User: Target, an SCP domain-containing protein from Clitoria ternatea, possibly one domain of it: MCYITLAQDSPEEYLDEHNKARAEVGVGPLKWNETIAAYALKYAKLMVEKNCDVAPSRGPYGESQALGVEMSGADAVTLWLSEKPNYELKSNKCVFGECSHYTQMVWRNSTDLGCASLKCPTVGVFIICNYSPPGNIKGETPY
Starting binder, a nanobody of 113 residues: DVQLVESGGGLVQPGGSLRLSCAASESIASAKFWAWYRQGPGEQRELVAVIFGRGNTYYADSVKGRFTISRDNAKNMVYLLMSNLRPEDTAVYYCNRLLKEPWGQGTQVTVSS

Predicted complex (target, then binder):
């Protein structure tokens, strides 16, 4: 079935900030994966049906989510990137707040990215990105 | 070097209000991310509020509906209006843009009866 959907963000909007951050730490770029993007979209639809009572998808991918008023894909990636100062490589720990969105962004062994964004009426925009292979493996450093 | 000076903190009773200011030495109009963070006693620094380059905002759940971030590009100022303050809002508050170091000295907010 063919229908008009509101595409809020392009693959480049997600990829550009990821790949800039990855280059800064010497890891290879992510590439867009339509299968992972379809997974992300399917889950985003479920979240809209649940009025964005946000929960992890618990699927086979690494995952980052965001929910915010008028948030774009680029805004979400920027929010995740803002965790970079929270991460300390020497100890492999978040030395401030959260850092796991940043470490997933720059996870060396993750090679593929797929994302989706959908509006949750009266709540905001739900944004999800999934990564394959999943990162944030306990005991391993991202780079 | 960009300098950031936080001000406007103080001692306030629960339910009170404060407006924090962040003065930047360079234009803030080109930055796509300005944020307020806070660090309470014995706690890690946490993100409180963001204003993106497009003017849209983001808030931590703990402050939604009580805090408002805003900016005045002509004055190179970023603000945090805090209302209905609670003792758990006691912290040193810092402003910063995306990935900028070093951090400023911050401004102390103390909410106590």
């Amino acid at each position: 079935m063919c229908y008009i959907t509101l595409a809020q963000d392009s693959p480049e909007e997600y990829l550009d900030e990821h790949n800039k951050a990855r280059a800064e730490v010497g890891v290879g770029p992510l590439k867009w994966n339509e299968t992972i993007a379809a997974y992300a979209l399917k889950y985003a639809k479920l979240m809209v049906e649940k009025n964005c009572d946000v929960a992890p998808s618990r699927g086979p991918y690494g995952e980052s989510q965001a929910l915010g008023v008028e948030m774009s894909g680029a805004d979400a990636v920027t929010l995740w990137l803002s965790e970079k100062p929270n991460y300390e490589l020497k100890s492999n720990k978040c030395v401030f707040g959260e850092c796991s969105h940043y470490t997933q962004m720059v996870w060396r062994n993750s090679t593929d990215l797929g994302c989706a964004s959908l509006k949750c009426p009266t709540v905001g925009v739900f944004i999800i990105c999934n990564y394959s292979p999943p990162g944030n493996i306990k005991g391993e450093t991202p780079y | 070097d960009v300098q950031l000076v936080e001000s406007g903190g103080g001692l306030v009773q629960p339910g009170g209000s404060l407006r924090l200011s962040c003065a930047a030495s360079e234009s803030i109009a080109s930055a796509k991310f300005w944020a307020w963070y806070r660090q309470g006693p014995g706690e890690q620094r946490e993100l409180v509020a963001v204003i993106f380059g497009r003017g849209n905002t983001y808030y931590a759940d703990s402050v939604k509906g009580r805090f408002t971030i805003s900016r005045d590009n002509a004055k190179n100022m970023v603000y945090l209006l805090m209302s209905n303050l609670r003792p758990e809002d006691t912290a040193v508050y810092y402003c910063n843009r995306l990935l900028k170091e070093p951090w400023g000295q911050g401004t102390q907010v103390t909410v106590s009866s």
Where does the binder sit?

Reply: On a patch formed mainly by the target's helical residues D75, T78, L79, L81, S82, K84 and P85, with E17 on another helix, the strand L67 to V69, and loop residues E70, M71 and V95 to G97. The patch is greasy in the middle and acidic at E17, E70 and D75. The binder reaches it with CDR1 (K32, F33), CDR2 (F52 to Y58), CDR3 (L98, L99) and framework residues Q44 and R45. Residues are numbered sequentially along each chain. Structures and verdicts alike are computed; nobody has measured this binding.

User: Start with L98Y in CDR3. The binder's L98 packs against target T78, L81 and S82. What does tyrosine do?

Reply: Predicted binding is stronger, so L98Y becomes the incumbent. Y98 keeps T78 and S82 but loses L81, while the binder's K32 gains contact with T78. A likely reason is that tyrosine, both aromatic and polar, suits a spot where T78 and S82 offer hydroxyls beside greasy surface.

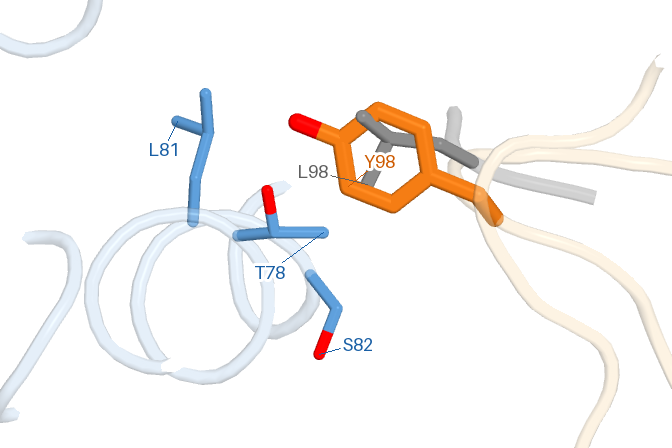
Close-up of L98Y, with the old side chain in gray, the new one in orange and target residues T78, L81 and S82 in blue. Dashes in these pictures mark polar contacts in a single prediction; only those that persist from model to model count as bonds in the text.

User: Next, K32Y in CDR1. In the incumbent, K32 forms a salt bridge with target E17 and rests on T78. Can an aromatic ring replace it?

Reply: The mutant is predicted to bind far worse, and the incumbent stays. No reliable placement emerges for Y32. Tyrosine has no positive charge to pair with E17, which probably contributes.

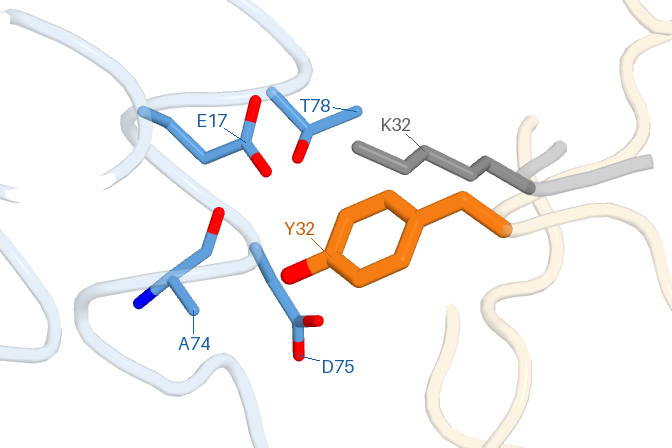
Close-up of K32Y with target residues E17, A74, D75 and T78.

User: What about G55R in CDR2? G55 has no steady contact with the target, though acidic E70 is in the neighborhood.

Reply: The predicted effect is strongly negative, so G55 is kept. The model cannot settle on a binding arrangement for this mutant, and since G55 had no contact to lose, the contacts don't explain the drop.

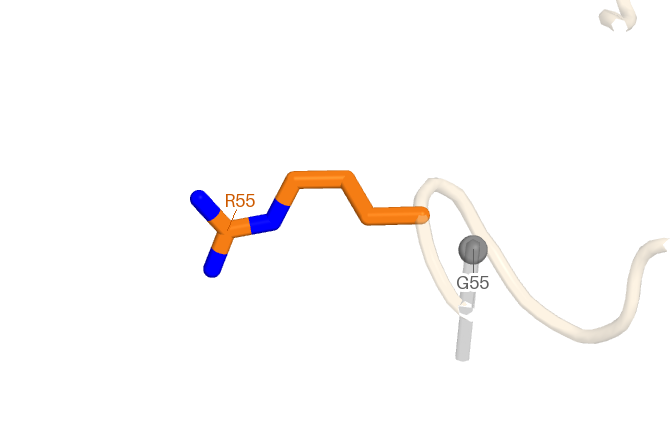
Close-up of G55R, laid onto the earlier design's pose, with no target residue close enough to be drawn.

User: Now a double mutant in CDR1, K32H+F33T. K32 holds E17 and touches T78; F33 packs on T78 and S82.

Reply: Predicted binding is much weaker, and both substitutions are dropped. Neither new residue has a dependable position. Histidine is a less certain positive charge than lysine, and threonine is smaller than phenylalanine, so both changes could hurt; the pair can't show which matters more.

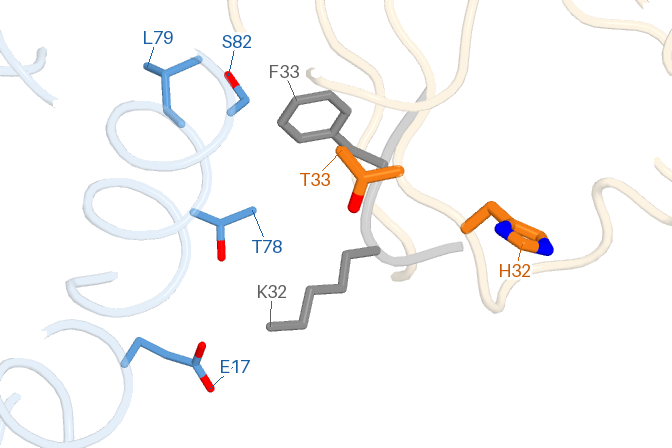
Close-up of K32H+F33T, laid onto the earlier design's pose, with target residues E17, T78, L79 and S82.

User: Try K32Y again, this time with T57A in CDR2. K32 has the contacts just described, and T57 only grazes target V69.

Reply: This too is predicted to bind far worse, leaving the incumbent in place. The modelled interface is again unreliable. K32Y alone had already failed by a wide margin, so the likely loss of the E17 pairing may be enough; the result says little about T57A.

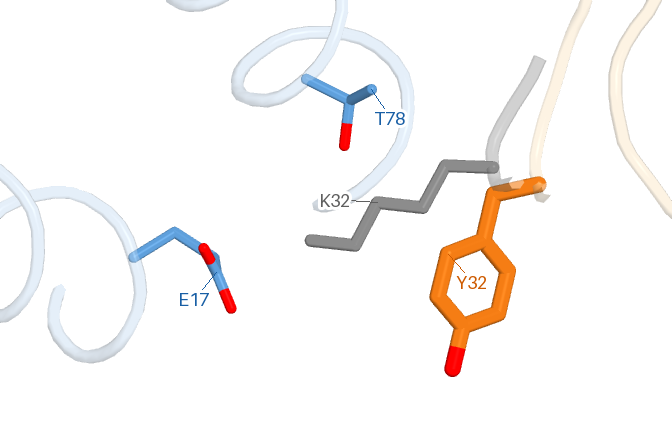
Close-up of the K32Y+T57A mutant at K32Y, laid onto the earlier design's pose, with target residues E17 and T78.

User: R54E flips a charge in CDR2. R54 makes a salt bridge with target D75 and a side-chain hydrogen bond to the backbone of E70. What follows?

Reply: A large predicted loss; R54 remains. E54 gets no trustworthy pose. The probable cause is simple: glutamate puts a negative charge where the target already has D75 and E70.

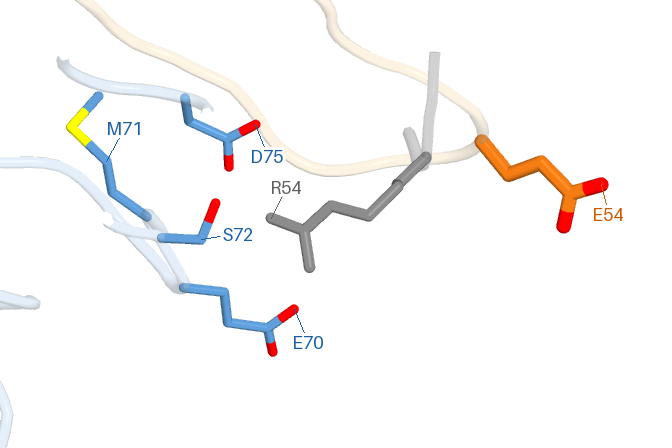
Close-up of R54E, laid onto the earlier design's pose, with target residues E70, M71, S72 and D75.

User: Then F52Y+T57E, both in CDR2. F52 packs on target M71 and D75, while T57 grazes V69.

Reply: Much weaker predicted binding, so neither is carried forward. The mutant has no settled interface. F52Y is a mild change that adds a hydroxyl, whereas T57E puts a charge near greasy V69; the latter looks the likelier problem, but this pair cannot prove it.

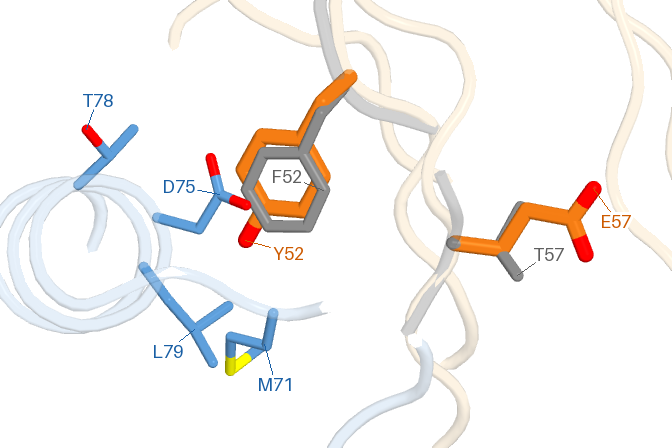
Close-up of F52Y+T57E, laid onto the earlier design's pose, with target residues M71, D75, T78 and L79.

User: In CDR3, consider L99K. L99 packs on target S82 and P85.

Reply: The mutant is predicted to bind far worse, and L99 stays. Here the whole binding pose shifts, and K99 makes only glancing contact with S82 and P85. Lysine's charge is probably a poor substitute for leucine's greasy packing against P85.

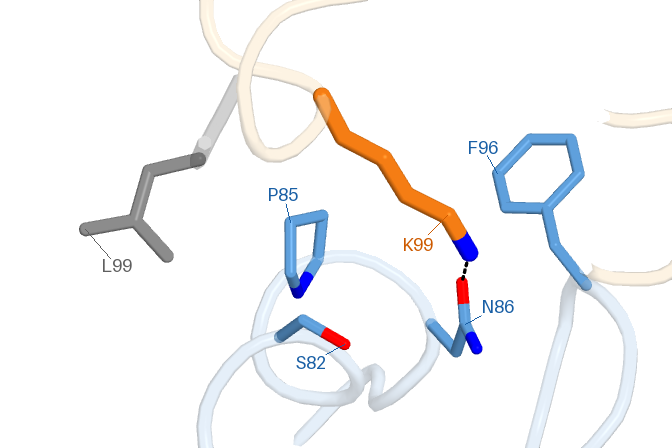
Close-up of L99K, with the old binder laid onto the new pose and target residues S82, P85, N86 and F96.

User: Back to CDR2 with F52D+Y58L. F52 covers M71 and D75; Y58 packs on M71 and L79.

Reply: The predicted effect is heavily negative, and the incumbent is unchanged. No convincing pose is found. Aspartate gives up the aromatic surface and sets a negative charge near D75, a plausible cause, though the share due to Y58L is unknown.

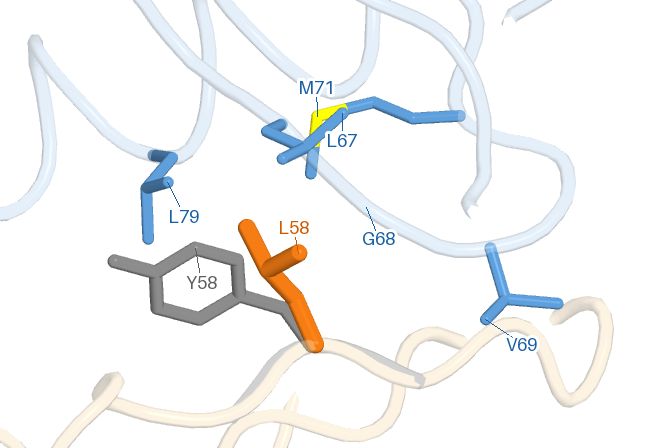
Close-up of the F52D+Y58L mutant at Y58L, laid onto the earlier design's pose, with target residues L67, G68, V69, M71 and L79.

User: G55R returns, now joined by N56A. G55 still touches nothing steadily; N56 hydrogen-bonds to D75 and, through its side chain, to the backbone of E70. Does the company matter?

Reply: Yes: predicted binding is stronger, and G55R+N56A joins L98Y in the incumbent. R55 now forms a salt bridge with target E70 and packs on it, as does A56. F52 gains L79 and Y98 gains L81, but K32 loses E17 and T78, and R54 loses its hydrogen bond to E70's backbone. Opposite charges at R55 and E70 probably help. Since G55R alone did badly, the gain belongs to the pair; N56A alone is untested.

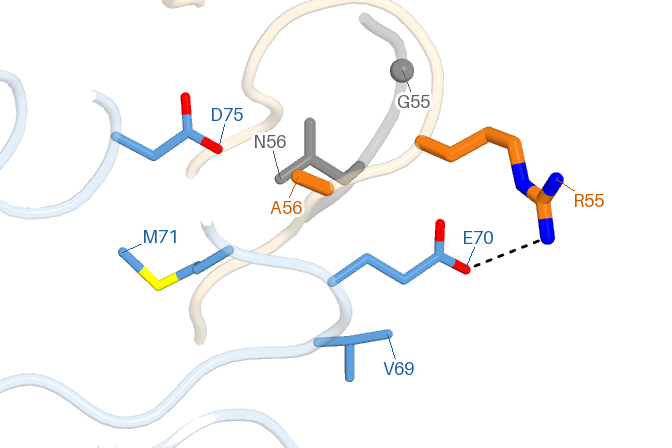
Close-up of G55R+N56A with target residues V69, E70, M71 and D75.

User: On this new incumbent, F33S. F33 packs on target T78, L79 and S82.

Reply: Far weaker predicted binding; F33 is retained. S33 has no dependable pose. Serine is small and polar, so it likely cannot fill the space or cover the greasy surface that phenylalanine does.

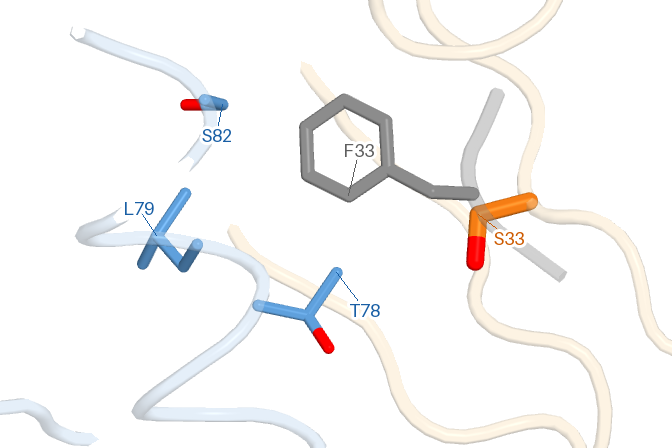
Close-up of F33S with target residues T78, L79 and S82.

User: And F52R? F52 now packs on M71, D75, T78 and L79, and D75 is acidic.

Reply: Even so, the mutant is predicted to bind much worse, and F52 stays. The interface cannot be modelled with confidence. A possible charge attraction to D75 apparently doesn't repay the loss of an aromatic ring against M71 and L79.

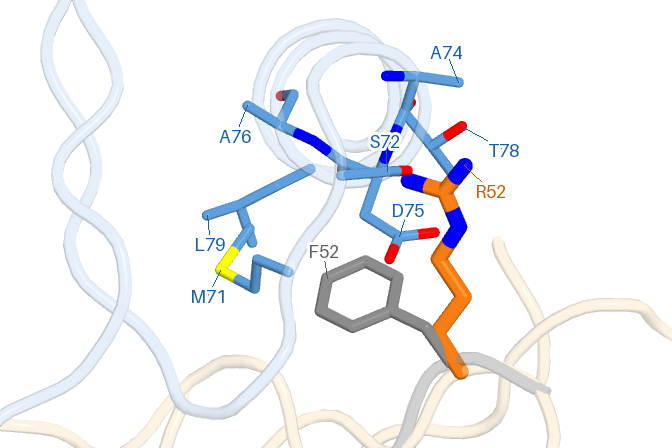
Close-up of F52R, laid onto the earlier design's pose, with target residues M71, S72, A74, D75, A76, T78 and L79.

User: T57E can now be judged alone. T57 shares a backbone-to-backbone hydrogen bond with target V69.

Reply: Taken singly, it is predicted to bind far worse, so T57 remains. The model offers no firm pose. Any residue there has a backbone, so the bond itself isn't directly removed; a longer, charged side chain beside V69 is the likelier trouble.

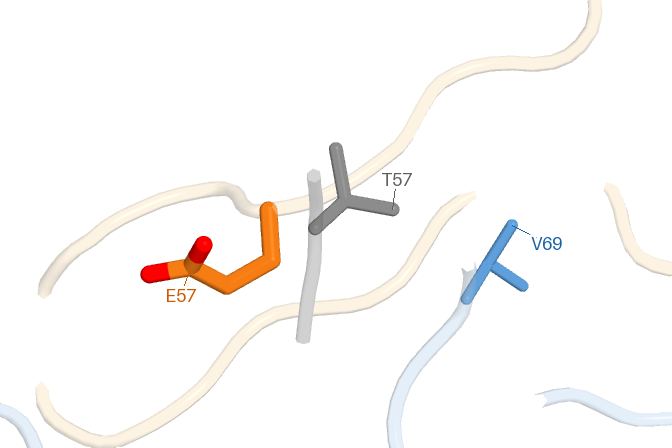
Close-up of T57E with target residue V69.

User: V50F enlarges a CDR2 residue that only brushes target L79. Does more greasy surface help?

Reply: No; predicted binding falls sharply, and V50 is kept. F50 has no reliable placement. Phenylalanine is much bulkier than valine, so crowding is a reasonable guess, though V50's slight contact doesn't establish it.

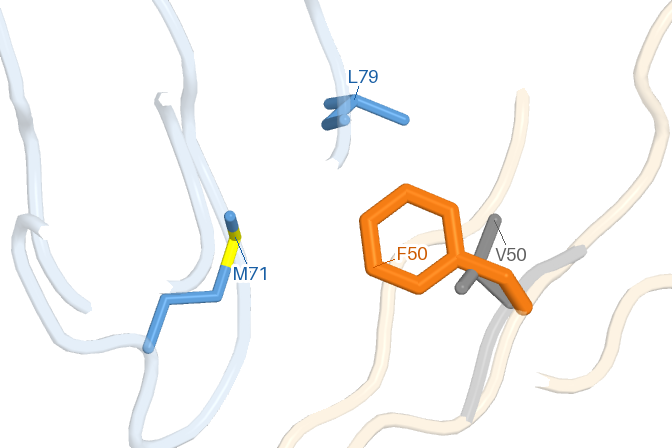
Close-up of V50F, laid onto the earlier design's pose, with target residues M71 and L79.

User: K100G removes a charge and a long side chain from CDR3. K100 has no steady contact with the target.

Reply: The predicted effect is positive, and K100G is carried forward. G100 touches nothing steadily either, but K32 regains its salt bridge with E17 and its packing on T78. Those contacts may account for the gain, but they don't show how a change at position 100 restores them.

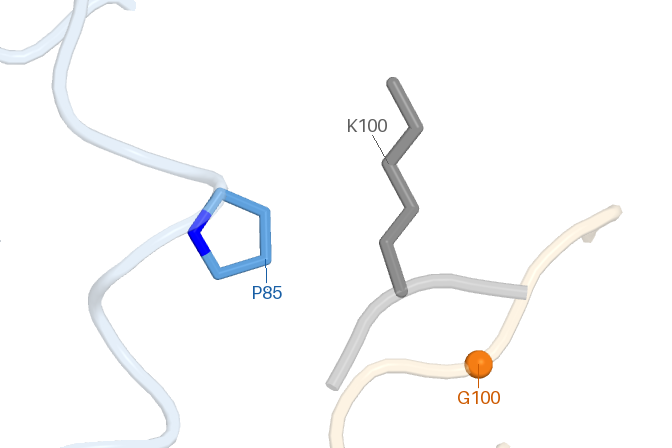
Close-up of K100G with target residue P85.

User: Y58L by itself, then. Y58 packs on target M71 and L79, both greasy, so leucine might seem a fair swap.

Reply: The mutant is nonetheless predicted to bind far worse, and the incumbent stands. L58 has no confident position. Leucine lacks tyrosine's aromatic ring and hydroxyl, and one or both probably matter here.

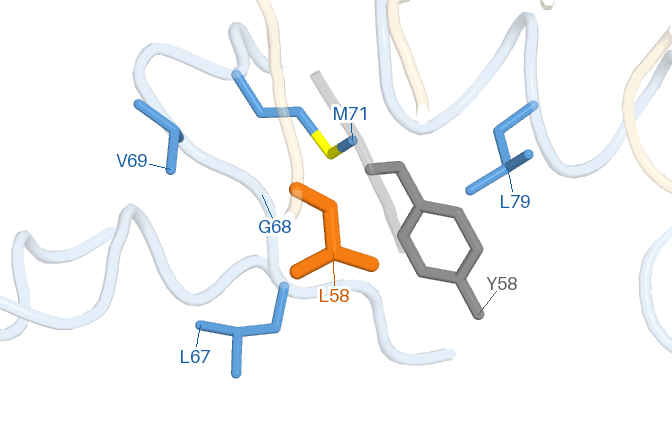
Close-up of Y58L with target residues L67, G68, V69, M71 and L79.

User: Which design is the overall best?

Reply: The one carrying L98Y, G55R+N56A and K100G, predicted to bind far better than the start.
Final binder: DVQLVESGGGLVQPGGSLRLSCAASESIASAKFWAWYRQGPGEQRELVAVIFGRRATYYADSVKGRFTISRDNAKNMVYLLMSNLRPEDTAVYYCNRYLGEPWGQGTQVTVSS

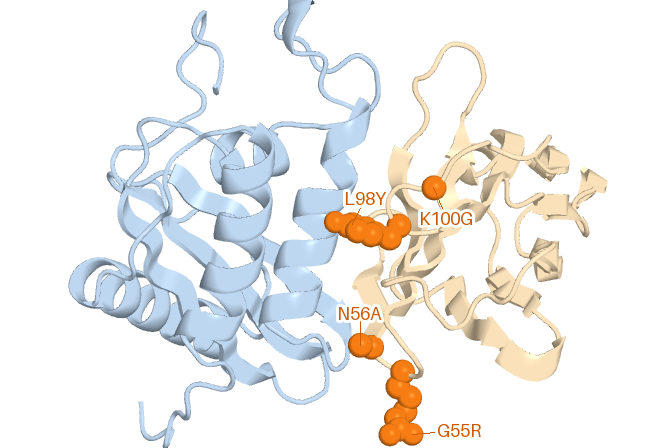
The whole final complex, with the target in pale blue, the binder in pale orange and the side chains that differ from the start as orange spheres.

User: So what does this target want from a binder?

Reply: The predictions favor aromatic residues over the greasy center: F33 on T78 and S82, F52 on M71, D75 and L79, Y58 on M71 and L79, and Y98 on T78, L81 and S82. Small, charged or merely greasy replacements fare badly wherever they are tested alone at the first three; F52Y is untested alone. At position 99, leucine is favored over lysine beside S82 and P85.

Around the edge, positive charge suits the acidic residues. K32 pairs with E17, and no replacement tried there succeeds, although one improved design lacked that contact. R55 pairs with E70, but is favored only together with A56. Avoid a negative charge at position 54, tested before R55 arrived; R54 is not among the final design's steady contacts.

Keep T57, whose backbone bonds to V69's, and avoid glutamate there. Avoid phenylalanine at position 50. Finally, look beyond direct contacts: glycine at position 100 is favored without touching the target.